Interviewer: The target is the host cell division inhibitor Icd-like protein from Enterobacterales: MATIPTQNPQFIWIIAAVRRDCPTIKPVLHHVAAETERDARRSLVRDHVCFFAGRISVQGVRHD

The starting minibinder is: SPADLEAELDEMERIQPEIVLRASAALKESGSVEAAKEKAREYRRGASSDIGKAFAETAINMSPDRLRVSLENYARMMRNQ

A model of the two together, with the target as the first chain:
Amino acid sequence: MATIPTQNPQFIWIIAAVRRDCPTIKPVLHHVAAETERDARRSLVRDHVCFFAGRISVQGVRHD
Amino acid sequence: SPADLEAELDEMERIQPEIVLRASAALKESGSVEAAKEKAREYRRGASSDIGKAFAETAINMSPDRLRVSLENYARMMRNQ
């Protein structure tokens, strides 16, 4: 589980992913904090095919 | 292996714009997410790799609302580059 950086990435990436061993099922959305889209996909690519589905801006300070 | 993972990341980065450009054009021209999904089905039929087929399958199997939002999000990200 990655920690959210306090100084670099401003985004949470939304990745629609399907497991490689079950590619015909409905994709599941994953939310991944990362500096780039490539880094977000890297965290899932071992087991999934990863489709970019969105990006959320994240303030570095939140109530949670 | 690290080299195999990098190659798979490269392939996904090549494939998603190809599918997204075609699907977005269809959505814009028709207003229909089903037309956008048909472009993904066409891509799947022509794909030579398992990753390409699975990528197209992912777009086909999204709900209509999720695919529309995903295509709009991609376009917004591209404008910000």

Every structure and every change in binding here comes from prediction, not measurement.

Does the binder swap E13R leave binding unchanged?

Designer: No, predicted binding goes down. E13, in the binder's first helix, lies against the target's R38 and forms a salt bridge with it. The mutant has no reliable bound pose, but a likely explanation is that arginine turns that attraction into repulsion. The starting design remains the incumbent, the best so far.

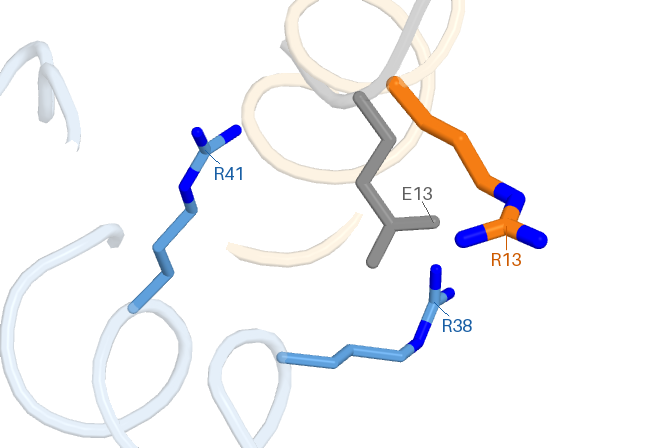
E13R overlaid on the earlier design's pose, with the old side chain gray, the new one orange, and target residues R38 and R41 blue. These views use one predicted model apiece and draw its polar contacts as dashes; the discussion ignores those that don't recur across predictions.

Interviewer: Up, down or flat: how does E13W affect binding?

Designer: Down, in the prediction, and again the binder cannot be placed with confidence. Tryptophan offers plenty of surface but no negative charge for the target's R38, which suggests that bulk cannot replace the salt bridge. E13 stays.

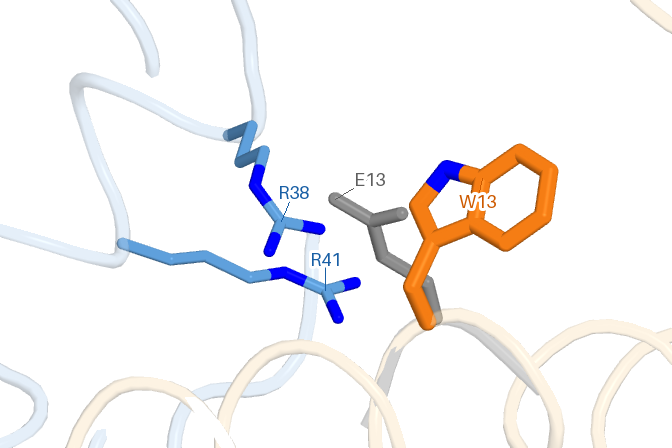
E13W overlaid on the earlier design's pose, with target residues R38 and R41.

Interviewer: Does the T58I mutant bind less or more avidly than the incumbent?

Designer: More avidly, as modelled. In helix 3, threonine touches the target's P27 and F51. Isoleucine keeps both and adds V18 and V49, while the binder's S70 gains a hydrogen bond to the backbone of target A53. This patch is nonpolar, so trading a hydroxyl for more hydrocarbon probably suits it. T58I is carried forward.

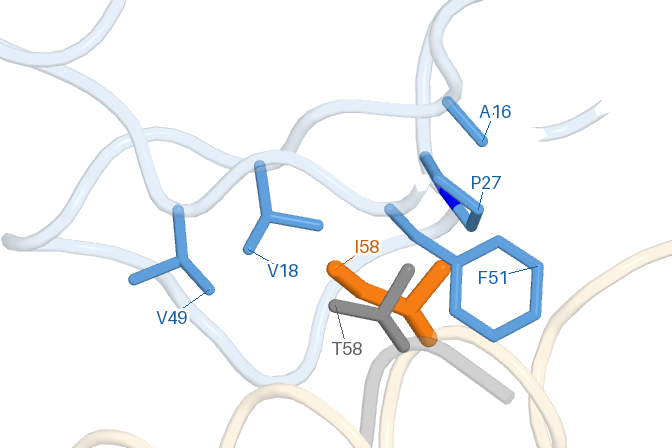
T58I with target residues A16, V18, P27, V49 and F51.

Interviewer: With Q16V, is binding tightened or loosened?

Designer: Greatly loosened, by the look of the prediction. Q16, in helix 1, rests against the target's F51 and F52 and hydrogen-bonds to R41 and the backbone of F52. The mutant yields no trustworthy pose, but a valine side chain can make neither bond, which may account for the loss.

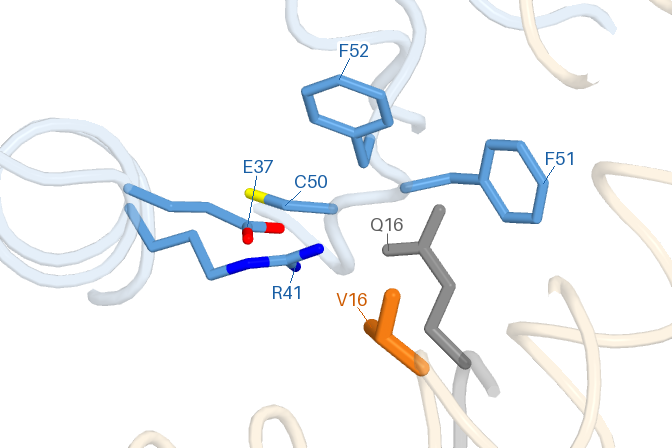
Q16V with target residues E37, R41, C50, F51 and F52.

Interviewer: Does L9R leave binding as it is?

Designer: No, computed binding falls sharply. L9, also in helix 1, nestles among the target's R38, R41, R42 and V45. There is no dependable pose for the mutant. Leucine can lie along the hydrocarbon stems of those arginines, whereas another arginine would presumably be repelled by their charges.

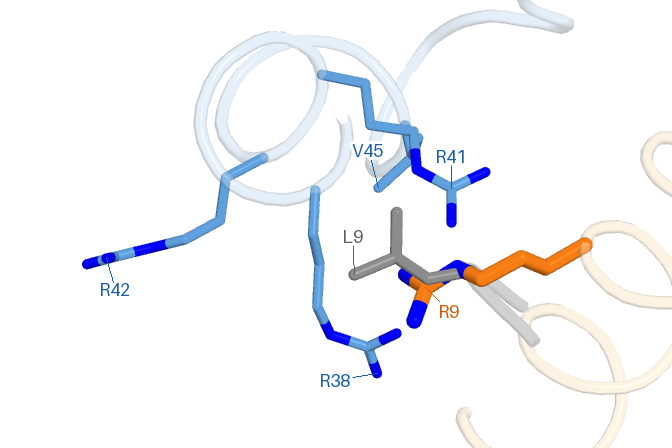
L9R with target residues R38, R41, R42 and V45.

Interviewer: Is binding up, down or flat with Q16W?

Designer: Far down, the prediction says, with no convincing bound arrangement. Tryptophan might seem a good neighbour for the target's F51 and F52, but it is probably too bulky here, and unlikely to reproduce glutamine's hydrogen bonds to R41 and the F52 backbone. The binder keeps Q16.

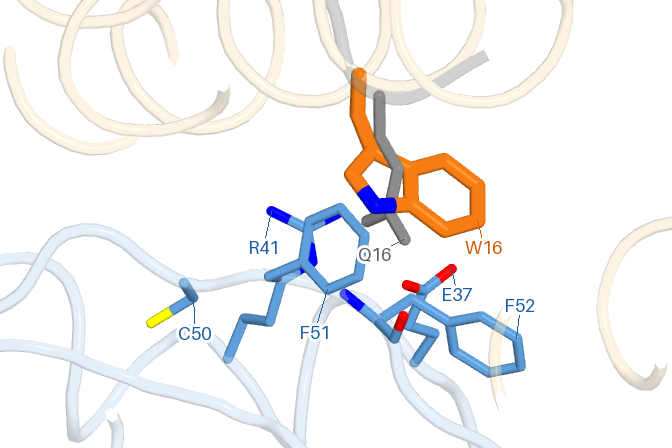
Q16W with target residues E37, R41, C50, F51 and F52.

Interviewer: Would the Q81S mutant bind less or more avidly than the incumbent?

Designer: About equally, as predicted. This is the binder's last residue, in a loop, and neither glutamine nor serine makes lasting contact with the target. The swap is not kept.

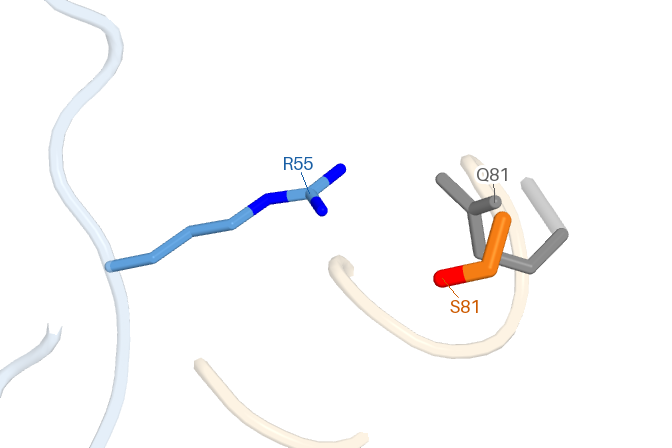
Q81S with target residue R55.

Interviewer: Does N73T tighten or loosen binding?

Designer: It tightens predicted binding a great deal. In helix 4, asparagine only grazes the target's A53 and G54, whereas threonine settles against F52, perhaps helped by its methyl group.

Other contacts shift too. Binder Q16 gains a hydrogen bond to target E37, binder R66 meets target A53, and binder S70 moves its hydrogen bond from the backbone of target A53 to that of F52. The binder's M12 and Q16 lose touch with target C50 and F51, respectively. The benefit may therefore reflect a wider adjustment of the fit. N73T joins T58I in the incumbent.

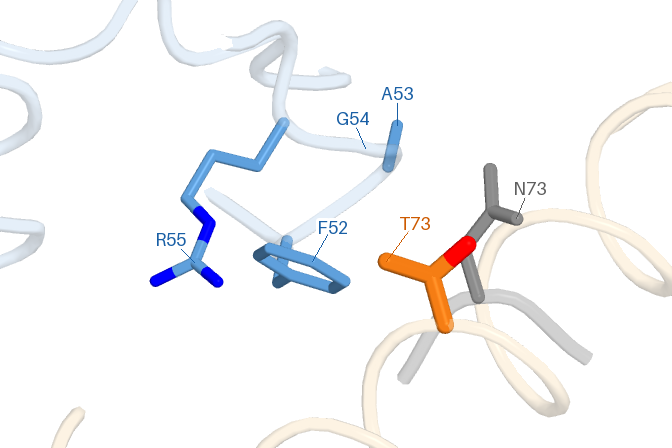
N73T with target residues F52, A53, G54 and R55.

Interviewer: Is binding unchanged by M77Y?

Designer: No, modelled binding drops steeply. M77, in helix 4, lies against the target's W13, F52 and R55, and tyrosine keeps only the first two. Among other shifts, binder Q16 loses its hydrogen bond to target E37, and binder E13 comes close to that same negative residue. A rigid ring may fit poorly where flexible methionine can adapt. M77 stays.

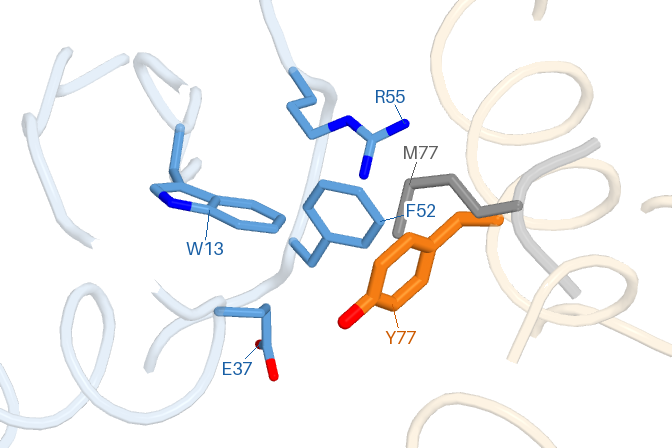
M77Y with target residues W13, E37, F52 and R55.

Interviewer: Up, down or flat for S63E?

Designer: Essentially flat, as computed. Serine in this binder loop has no steady partner, while glutamate touches the target's K26 and forms a salt bridge with it. The new pairing may only repay the cost of drawing those charges away from water. The incumbent stands.

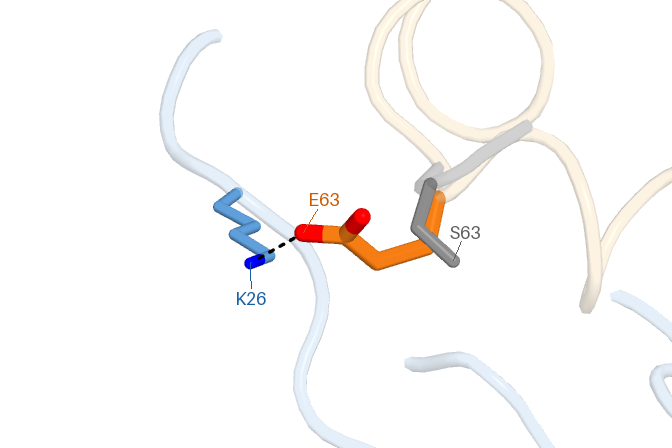
S63E with target residue K26.

Interviewer: Can you tell me whether the E8Q mutant binds less or more avidly?

Designer: About as avidly, in the prediction. E8, in helix 1, forms a salt bridge with the target's R20, and glutamine replaces it with a hydrogen bond. A neutral polar partner seems sufficient, but brings no advantage, so E8 stays.

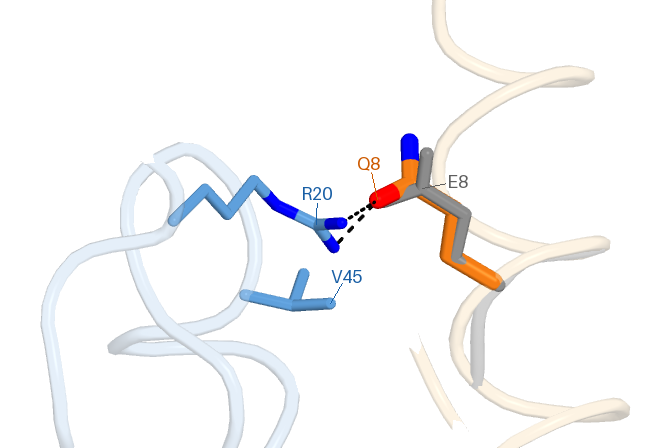
E8Q with target residues R20 and V45.

Interviewer: With T73M, is binding tightened or loosened?

Designer: Loosened, going by the prediction. Methionine keeps threonine's contact with target F52 and adds G54, but several shifts that accompany threonine are reversed: binder Q16 loses target E37, for instance, and binder R66 loses target A53. Binder A59 also leaves target F51. The longer side chain may seat the binder less well, and T73 is retained.

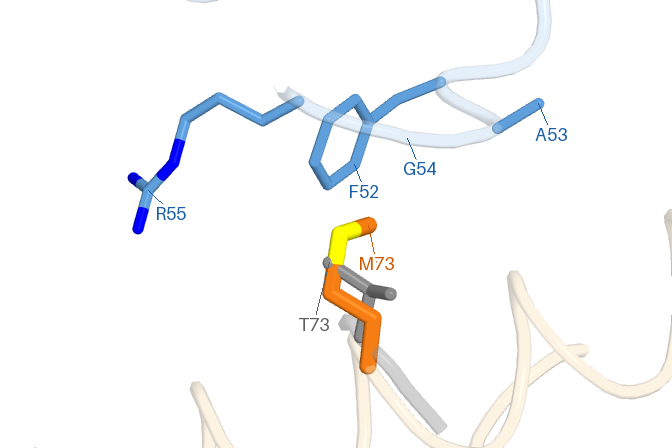
T73M with target residues F52, A53, G54 and R55.

Interviewer: Does V69I leave binding unchanged?

Designer: Yes, predicted binding is much the same. Valine at this helix 4 position only brushes the target's A53, and so does isoleucine. The extra carbon apparently finds little to do, and the swap is dropped.

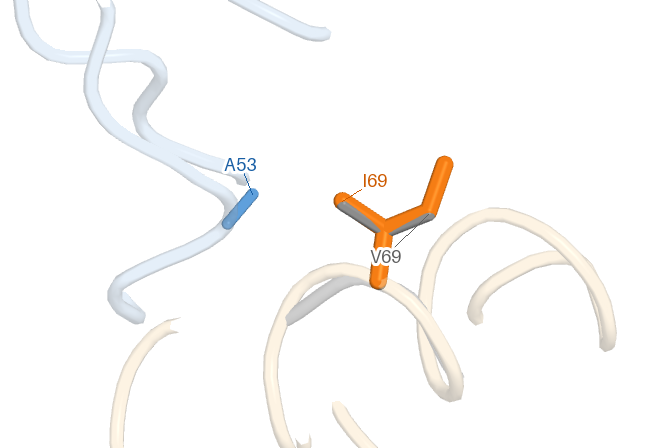
V69I with target residue A53.

Interviewer: How does Q16I affect binding: up, down or flat?

Designer: Down a long way, as modelled. In the incumbent, Q16 hydrogen-bonds to the target's E37, R41 and F52 backbone, and also leans on F52. Isoleucine merely rests against R41. Elsewhere, binder M12 loses target V49, binder I58 loses target A16, and binder N61 loses its bond to the backbone of target T24. Together with valine and tryptophan, this points to a need for polar bonding at binder position 16.

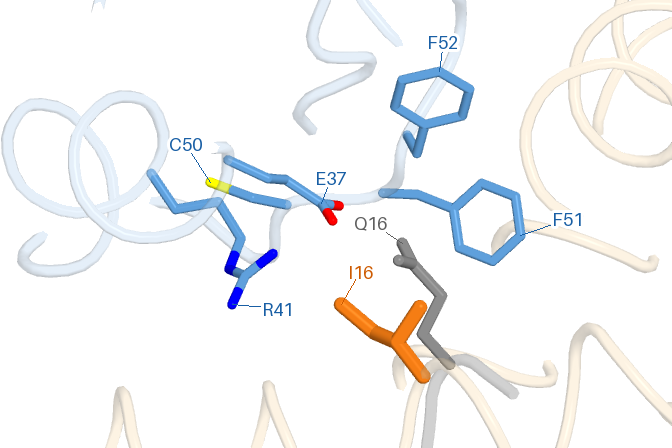
Q16I with target residues E37, R41, C50, F51 and F52.

Interviewer: Does the F55M mutant bind less or more avidly than the incumbent?

Designer: More avidly, by prediction. In helix 3, phenylalanine touches the target's V49, C50 and F51, while methionine touches only F51. Around it, the binder's Q16 and I19 gain contact with target F51 as binder V20 loses it, and binder M12 regains target C50. Hydrogen bonds from binder Q16 to target E37 and from binder N61 to the target's T24 backbone disappear.

These mixed changes do not clearly explain the gain, though a slimmer side chain may let its neighbours close in. F55M is carried forward.

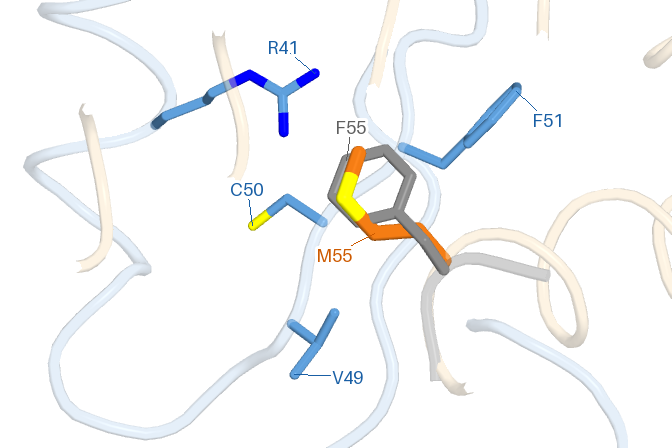
F55M with target residues R41, V49, C50 and F51.

Interviewer: On this new incumbent, does E8Q tighten or loosen binding?

Designer: Seemingly neither, as computed. The salt bridge to the target's R20 again becomes a hydrogen bond, so the charge looks dispensable in this background too. The incumbent keeps E8.

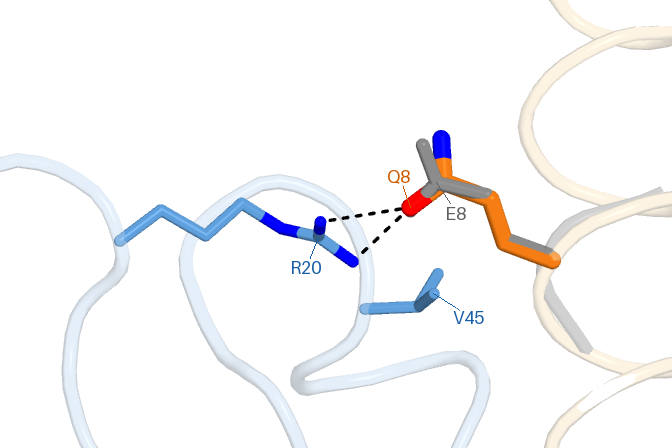
E8Q with target residues R20 and V45.

Interviewer: Does E13D leave binding where it is?

Designer: Yes, predicted binding holds about level. Aspartate keeps the salt bridge to the target's R38 and adds one to R41, but sits near the like charge of E37. Among other changes, binder Q16 trades its hydrogen bond to target R41 for one to E37. Gains and costs may cancel. Set beside arginine and tryptophan, this suggests that negative charge matters more here than exact length. E13 stays.

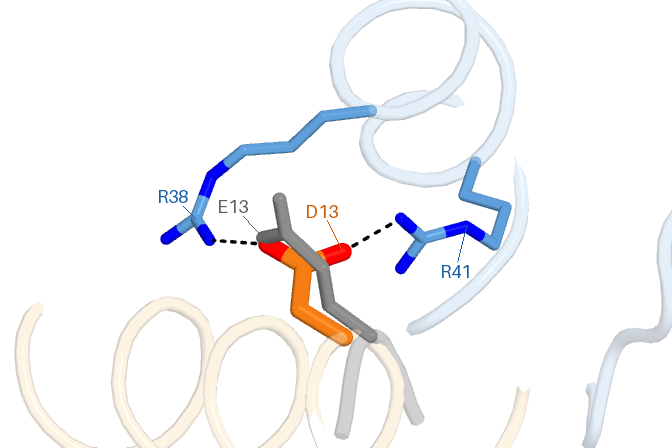
E13D with target residues R38 and R41.

Interviewer: Up, down or flat with N61D?

Designer: Roughly flat, in the model. N61, in helix 3, touches the target's I25 and hydrogen-bonds to its backbone. Aspartate gives that up and lies against target P27 instead. That particular hold on the target's loop appears not to be essential, and the swap is not adopted.

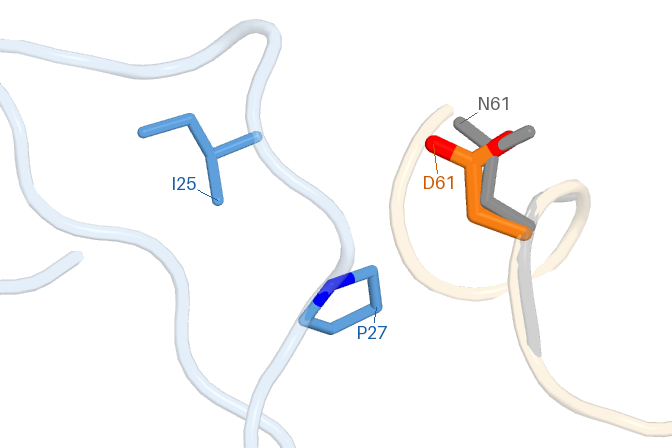
N61D with target residues I25 and P27.

Interviewer: Is the Q16N mutant a less or more avid binder than the incumbent?

Designer: About equally avid, as predicted. Asparagine no longer nestles against the target's F52, but keeps the contact with F51 and the hydrogen bonds to R41 and the F52 backbone. Binder I58 also picks up target A17. Preserving the amide probably explains why this swap is tolerated when valine, isoleucine and tryptophan are not. Q16 stays.

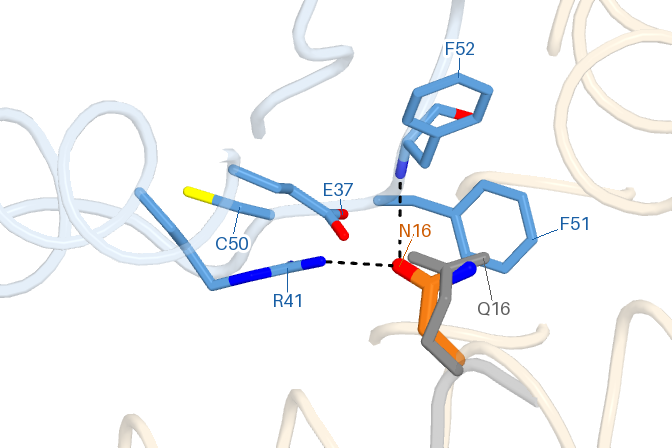
Q16N with target residues E37, R41, C50, F51 and F52.

Interviewer: Which design comes out best overall?

Designer: The one carrying F55M, T58I and N73T, which is predicted to bind far better than the start, with a confidently modelled interface: SPADLEAELDEMERIQPEIVLRASAALKESGSVEAAKEKAREYRRGASSDIGKAMAEIAINMSPDRLRVSLETYARMMRNQ

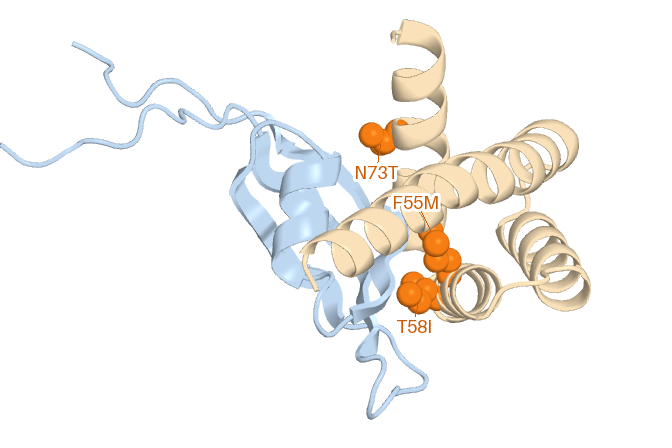
The whole final complex, with the target pale blue, the binder pale orange, and the side chains that differ from the start as orange spheres.

Interviewer: What does this target want from a binder?

Designer: The predictions favor nonpolar packing around the target's strand from V49 to A53, along with hydrogen bonds to its backbone. On the binder, that means isoleucine over threonine at 58, methionine over phenylalanine at 55, threonine over asparagine or methionine at 73, and methionine over tyrosine at 77.

Facing the target's arginine-rich helix, they favor leucine at binder position 9 and an acidic side chain at 13. Position 16 does best with an amide, glutamine or asparagine, that can reach both target R41 and the F52 backbone.

They argue against arginine at binder positions 9 and 13, tryptophan at 13, and hydrophobic replacements at 16. The swaps tried at 8, 61, 63, 69 and 81 make little predicted difference, even when one adds a salt bridge, so an extra contact alone is no reason to expect tighter binding.